A nanobody against a bacterial PIN domain-containing protein

The surface this nanobody covers on the PIN domain-containing protein is built from short stretches of helix and the loops beside them. It combines an aromatic patch, a cluster of aspartates and a polar flank bearing arginines. All structures here are computed, and every statement about binding comes from a prediction rather than a measurement.

Target sequence: MNHTPYPVVLDACVLYPSFLRDLLIRLGLTGLYQPKWSAIIENEWQRHLLANRTDLTEDQIQRTAMLMNKAVPDAMVTGFEPLIDSIDLPDVDDRHVAAAAVRSNAEIIVTFNLKDFLAPALDAFGIEALHPDDFG

Starting nanobody: DVQLVESGGGVVQPGGSLRLSCVASGYSVGALLVGWYRQAPGKEREKVAHIDPGGNTDYADSAKGRFTISRDESKNTVYLQMNSLRPEDTAAYYCRALRFSRPGDYWGQGTLVTVSS

Co-folded model of the target and the binder:
């Protein structure tokens, strides 16, 4: 039986914790879904690691991102930036996540920040935000 | 905007316990990187503990084994359980939160902890 795995955008807050990041990537590699992220999402979790994890160096953080993209070469979403201003989310700083979901035809955003993604505009695109516990 | 309100400070004897609370509003605490910091008179503010959205915790050496940071998402609250308190734990304790999608941080007003015999 053929079941095409669907794209899922992973928000920065679910990629920040190393155990959860590794679990989500491993699940994608099994073919259960197609992980998606963007350069903006990468920059968000990387900068917070660098600022708040004094045990981690910039080189280690950059190597982690490189290995993620090598493991999931189709995850990087590009070309979504023109969509950002058209996404009617109340928090403008979260619009890029939804824009990446629209660009990649994702129906799910995995995030801890569910309230910010319950806008009617996302319902119109058929996009649902899920907590990682509910996704897996 | 995230707003943080600390409570639970007070005066306790050495060896005693206190539980600090940090109630967040305006944002889900489960999506924040939240930490406790403290500042004793005449000293720099220092990290005590952090909890990330995945529930991973990190502690300063002075806090390990005595303090526990935890989160209750149903109350939008982060706690610092402080056991085996010592006079050197006397400080103003501050809650700090960070959003991933926005630079900058948010601070509470602080709550005073005094450990004295």
């Amino acid at each position: 039986m053929n079941h095409t795995p669907y794209p899922v955008v992973l928000d920065a807050c679910v990629l920040y914790p190393s155990f959860l990041r590794d679990l989500l990537i491993r699940l994608g590699l099994t073919g259960l879904y197609q992980p998606k992220w963007s350069a903006i999402i990468e920059n968000e979790w990387q900068r917070h690691l660098l600022a708040n994890r004094t045990d981690l160096t910039e080189d280690q953080i950059q190597r982690t991102a490189m290995l993620m993209n090598k493991a999931v070469p189709d995850a990087m979403v590009t070309g979504f930036e023109p969509l950002i201003d058209s996404i009617d989310l109340p928090d403008v700083d979260d619009r890029h996540v939804a824009a990446a979901a629209v660009r990649s035809n994702a129906e799910i955003i995995v995030t801890f920040n569910l309230k910010d993604f319950l806008a009617p505009a996302l319902d119109a695109f058929g996009i649902e935000a899920l907590h990682p516990d509910d996704f897996g | 905007d995230v707003q943080l309100v600390e409570s639970g400070g007070g005066v306790v004897q050495p060896g005693g316990s206190l539980r600090l609370s940090c109630v967040a509003s305006g944002y889900s605490v489960g999506a924040l990187l939240v930490g406790w910091y403290r500042q004793a008179p005449g000293k720099e503010r220092e990290k005590v503990a952090h909890i990330d959205p995945g529930g991973n915790t990190d502690y300063a050496d002075s806090a390990k084994g005595r303090f526990t940071i935890s989160r209750d998402e149903s109350k939008n609250t982060v706690y610092l359980q402080m056991n085996s308190l010592r006079p050197e734990d006397t400080a103003a304790y501050y809650c700090r939160a960070l959003r991933f999608s926005r630079p900058g941080d948010y601070w509470g007003q602080g709550t005073l902890v005094t450990v004295s015999s």

Residues are numbered sequentially along each chain, without an antibody numbering scheme. At the outset, the binder's CDR1 lies against target F112 and N113, and its CDR2 against Y16, P17 and F112. CDR3 reaches from target C13, Y16 and H48 to the acidic D91, D93 and D94.

1. Consider G54R, in CDR2. Relative to the starting design, predicted affinity is sharply lowered. The binder's glycine just grazes target P17 and F112, and with arginine there the model finds no dependable binding position. The spot may lack room for a long charged side chain, or the loop may need the backbone freedom of glycine. The starting design stays.

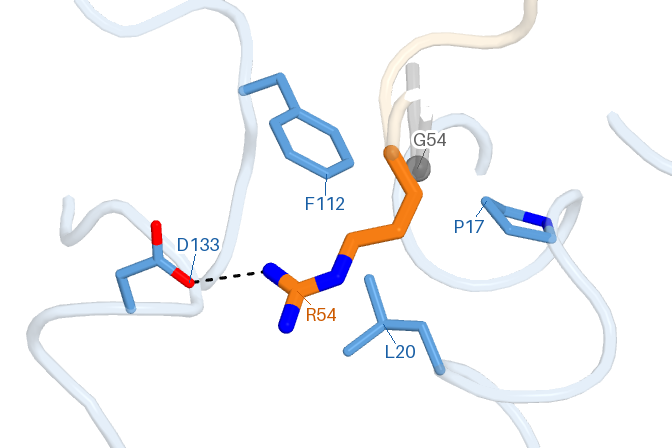
G54R beside target P17, L20 and F112, with the old side chain in gray, the new one in orange and target residues in blue. Throughout, dashed lines are the polar contacts of just the one model drawn; some don't hold up in repeat predictions, and the text doesn't count them.

2. Swapped into the starting design, the CDR3 substitution P103D boosts predicted binding. The proline only brushes target R47, whereas the aspartate forms a salt bridge with it. Binder R99 also gains a salt bridge to target D94, while binder F100 gives up its backbone hydrogen bond to R47. Placing a carboxylate beside the arginine probably outweighs that loss, and this variant becomes the best design so far.

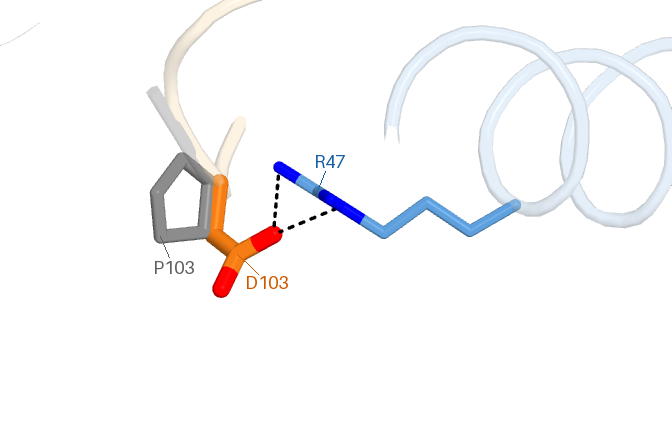
P103D with target R47.

3. With G54N in CDR2 and F100W, R102Y and D103E in CDR3, the modelled grip on the target loosens greatly. Before the changes, binder F100 nestles against target C13, Y16 and H48, R102 pairs with target D91 and D93, and D103 pairs with target R47. The variant enlarges the ring, removes the positive charge, lengthens the acid and replaces the glycine. It has no reliable placement, so the blame cannot be divided, and it is dropped.

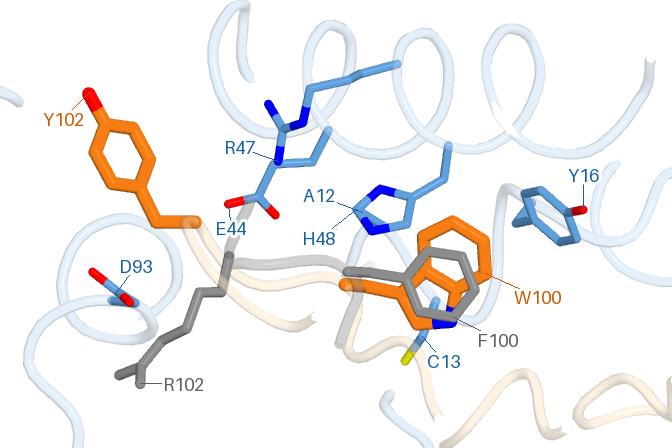
F100W and R102Y among target C13, Y16, R47, H48 and D93.

4. Together, A31Y in CDR1, P53A in CDR2, and F100L and R102L in CDR3 are expected to weaken binding severely. In the best design so far, binder A31 and P53 both rest on target F112, with A31 also touching N113. The variant adds bulk at one, removes the rigid ring at the other, and trades an aromatic contact and a charge pairing for leucines. Any of these could explain why no convincing complex emerges, and none is kept.

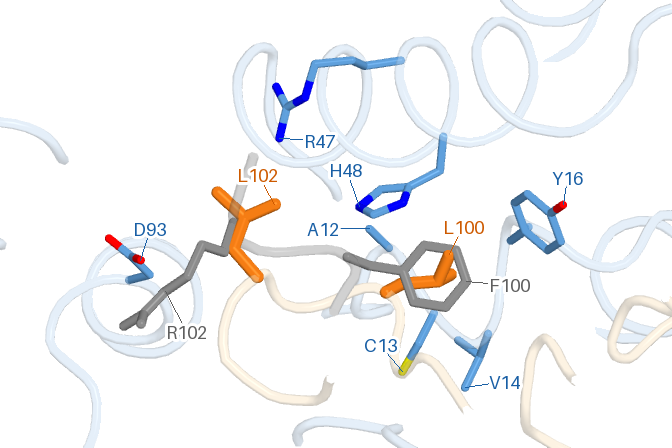
F100L and R102L near target C13, Y16, R47, H48 and D93.

5. For S101L in CDR3, the computed outcome against the best design so far is a large loss. The binder's serine sits against target D93 and hydrogen-bonds to D94, while the leucine variant cannot be placed with any certainty. Leucine has no hydroxyl and would push a larger, greasy group toward the carboxylates, so this position appears to suit something small and polar. Serine stays.

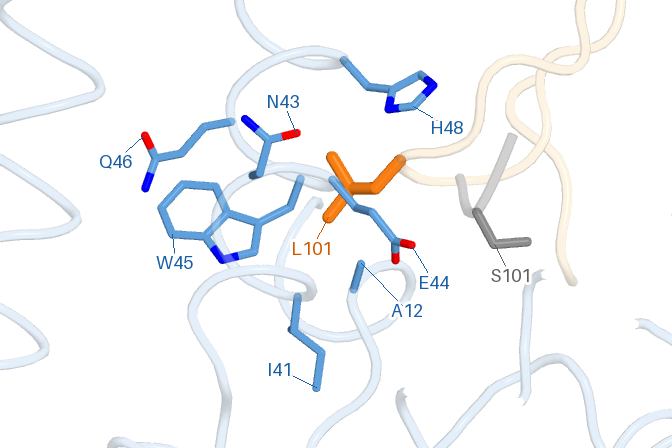
S101L laid onto the earlier design's pose, with target A12, E44, W45 and H48.

6. Take P53N, in CDR2. Compared with the best design so far, predicted affinity falls steeply. The binder's proline lies against the ring of target F112, and with asparagine the binding position becomes uncertain. Proline supplies a nonpolar face and restrains the loop, and a flexible, polar residue probably does neither job as well. Proline is retained.

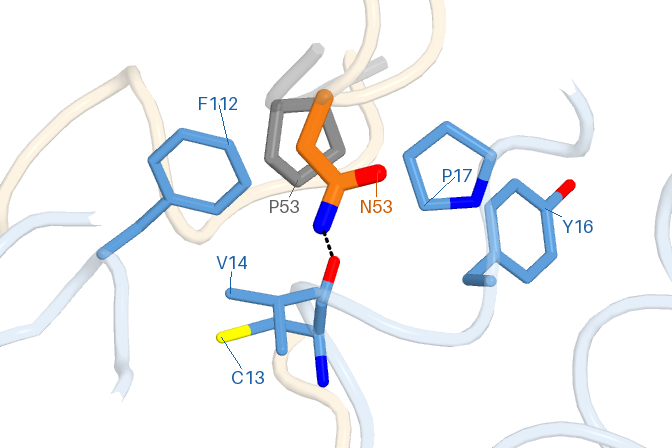
P53N near target Y16, P17 and F112.

7. Introduced together, Y27P in CDR1, P53K and N56Y in CDR2, and F100Y in CDR3 badly impair predicted binding. Binder Y27 normally leans on target N113 and hydrogen-bonds to it, which a proline side chain cannot do. Binder N56, only lightly touching target P17 and F19, becomes bulkier, and F100 gains a hydroxyl. No trustworthy arrangement results, and the variant is set aside. Since it also removes the proline at 53, it says little about the other substitutions individually.

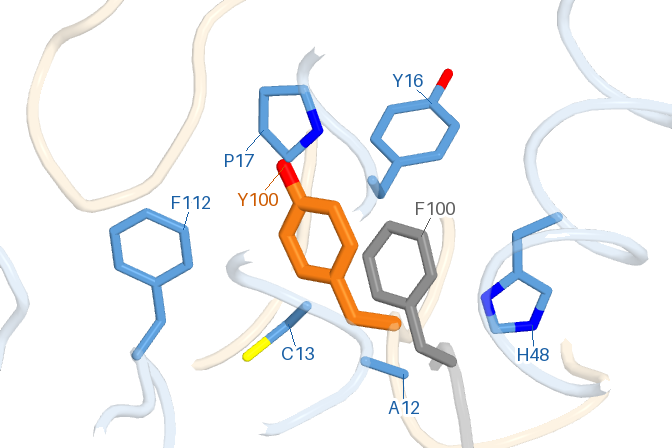
F100Y with target C13, Y16, P17, H48 and F112.

8. With G26M in CDR1 and D52Y, P53N and N56S in CDR2, the predicted hold on the target slackens drastically. Binder G26 has no lasting contact to lose, but binder D52 sits against target Y16 and P17, where a tyrosine might be crowded. The model cannot settle on a complex. P53N is very damaging alone and could account for the whole result, so the others remain unjudged as the variant is discarded.

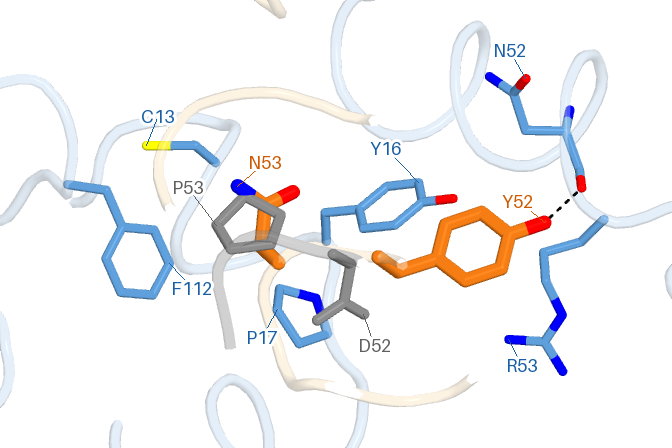
D52Y and P53N near target Y16, P17, N52, R53 and F112.

9. G54V, in CDR2, is expected to weaken binding greatly. The glycine's light touch on target P17 and F112 gives way to a complex with no well-defined geometry. Valine is uncharged and much shorter than arginine, yet it too fares badly. That points to tight space or backbone shape more than to charge, and glycine stays.

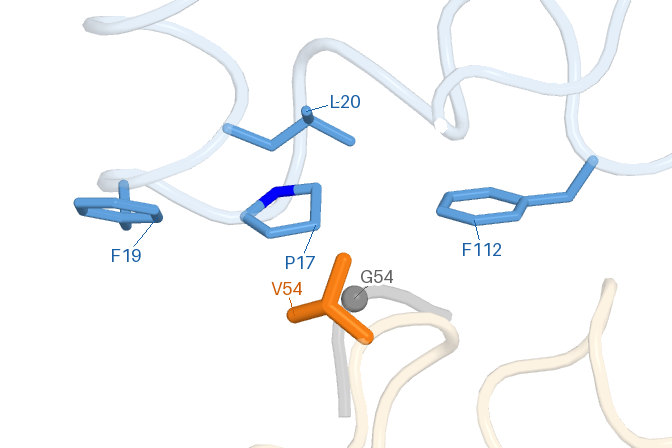
G54V beside target P17, F19, L20 and F112.

10. For P53K in CDR2 with F100W, R102S and D103N in CDR3, the modelled outcome is a heavy loss. The substitutions remove the binder's proline from target F112, enlarge the ring next to target Y16 and H48, and neutralize the side chains that pair with target D91, D93 and R47. With no credible docking to inspect, their separate effects are unknown. The best design so far is unchanged.

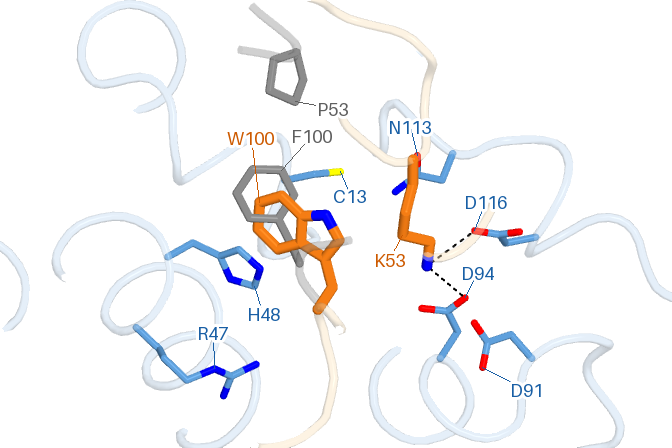
F100W and P53K with target C13, R47, H48, D94 and N113.

11. Consider A31K, in CDR1. Predicted affinity drops far below that of the best design so far. The binder's alanine tucks against target F112 and N113, and the lysine variant finds no secure seat. Read alongside the variant carrying A31Y, this suggests a close fit that suits a methyl group better than a large side chain, though only lysine is tested alone. Alanine is kept.

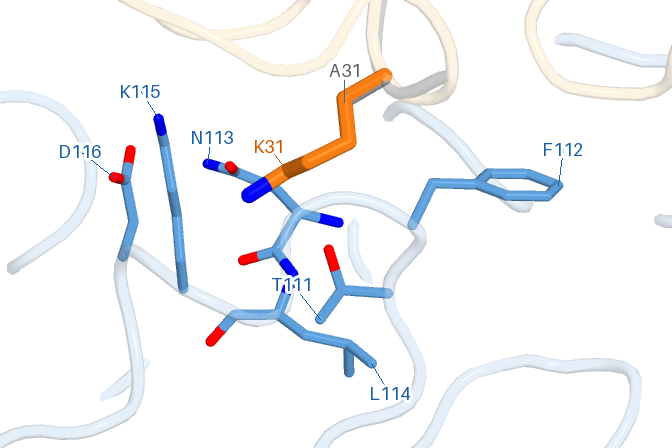
A31K laid onto the earlier design's pose, beside target F112, N113, K115 and D116.

12. Swapped into the best design so far, N56E in CDR2 strengthens predicted binding. The binder's asparagine only skims target P17 and F19. Glutamate lies against P17 and S18, and hydrogen-bonds to the S18 side chain and the backbone of S18 and F19. Backbone amides at the start of a helix are good partners for a carboxylate, and the extra methylene probably brings this one within reach. The variant becomes the best design so far.

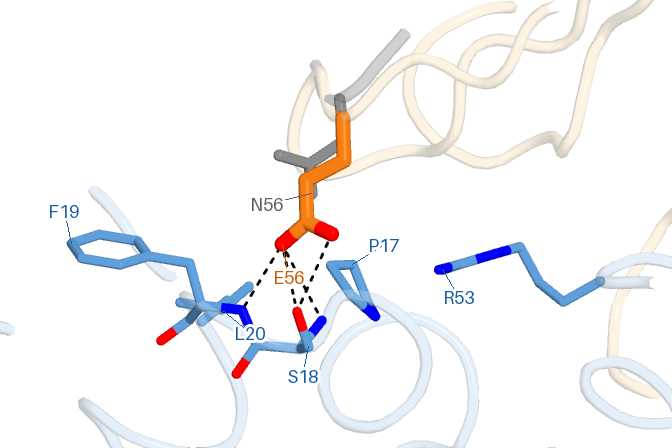
N56E with target P17, S18 and F19.

13. With G26K in CDR1, H50P and G54P in CDR2, and R96K in CDR3, the computed grip loosens greatly. Binder K96 preserves the arginine's hydrogen bond to target N52, and P54 makes fuller contact with target P17 and F112. However, P50 loses the histidine's packing on target N52, and K26 loses a faint contact with target K115. Binder Y27 leaves target N113 and gains a hydrogen bond to D91, while binder D52 comes off target Y16. The prolines may distort CDR2, although no substitution is isolated here, and none is carried forward.

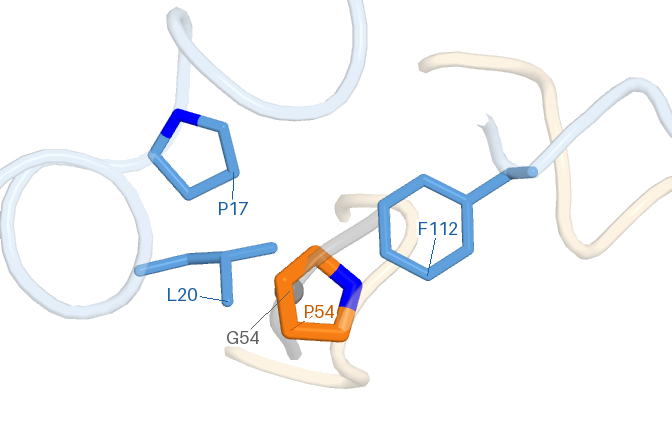
G54P beside target P17, L20 and F112.

14. The combination of Y27R and V34M in CDR1 with R99K and R102S in CDR3 is expected to improve binding. Binder Y27 hydrogen-bonds to target N113 and D116, whereas R27 forms salt bridges with D91 and D116. At binder position 99, arginine pairs with target D91, D94 and D116, and lysine with D91 and D93. Binder S102 gives up the arginine's salt bridges to D91 and D93 but makes a backbone hydrogen bond to target H48. Neither valine nor methionine at 34 makes steady contact. Positive charge may now be better spread over the acidic cluster, but the credit belongs to the set, which is carried forward whole.

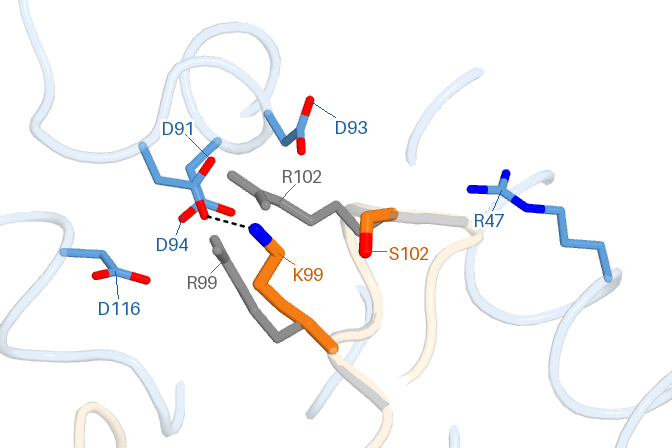
R99K and R102S with target R47, D91, D93, D94 and D116.

15. For E56F in CDR2, the predicted outcome against the best design so far is a loss. The binder's phenylalanine rests on target R53, abandoning the glutamate's contact with P17 and its hydrogen bonds to S18 and F19. Elsewhere, binder R27 gains a salt bridge to target D94, and binder D1 no longer sits close to the like-charged target D91. These benefits apparently do not make up for the lost hydrogen bonds, so glutamate stays.

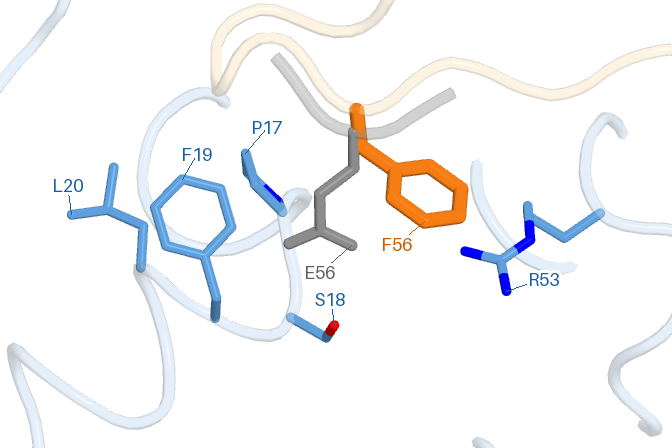
E56F near target P17, S18, F19 and R53.

The best design overall is variant 14, carrying Y27R, V34M, N56E, R99K, R102S and P103D. Its modelled interface is well defined, and it is predicted to bind far better than the starting nanobody.

Final nanobody: DVQLVESGGGVVQPGGSLRLSCVASGRSVGALLMGWYRQAPGKEREKVAHIDPGGETDYADSAKGRFTISRDESKNTVYLQMNSLRPEDTAAYYCRALKFSSDGDYWGQGTLVTVSS

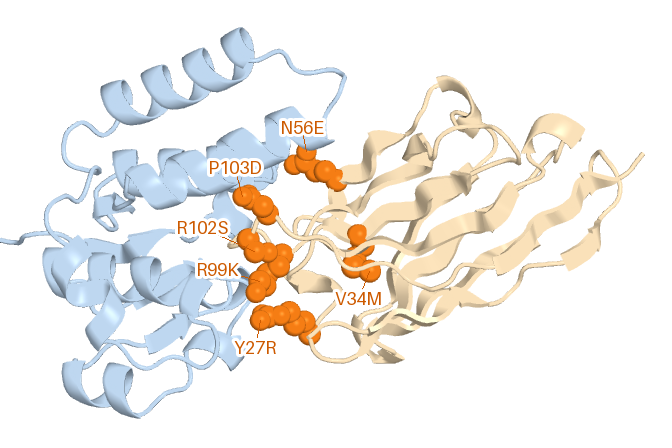
The final complex, with the target in pale blue, the binder in pale orange and side chains that differ from the start as orange spheres.

For this target, the predictions favor a compact fit around its F112 and P17, provided by alanine at binder position 31, proline at 53 and glycine at 54. Binder F100 anchors against target C13, Y16 and H48, although its replacements are only tested alongside other changes.

Around that core, the predictions favor matched polar groups: glutamate at binder 56 for target S18 and the F19 backbone, aspartate at 103 for target R47, and a small hydrogen-bonding serine at 101 for target D94. Basic side chains at binder 27 and 99 suit target D91, D93 and D116, with support as part of a combination. The predictions argue against bulk at binder 31 or 54, losing the proline at 53, and hydrophobic replacements for the hydrogen-bonding residues at 56 and 101.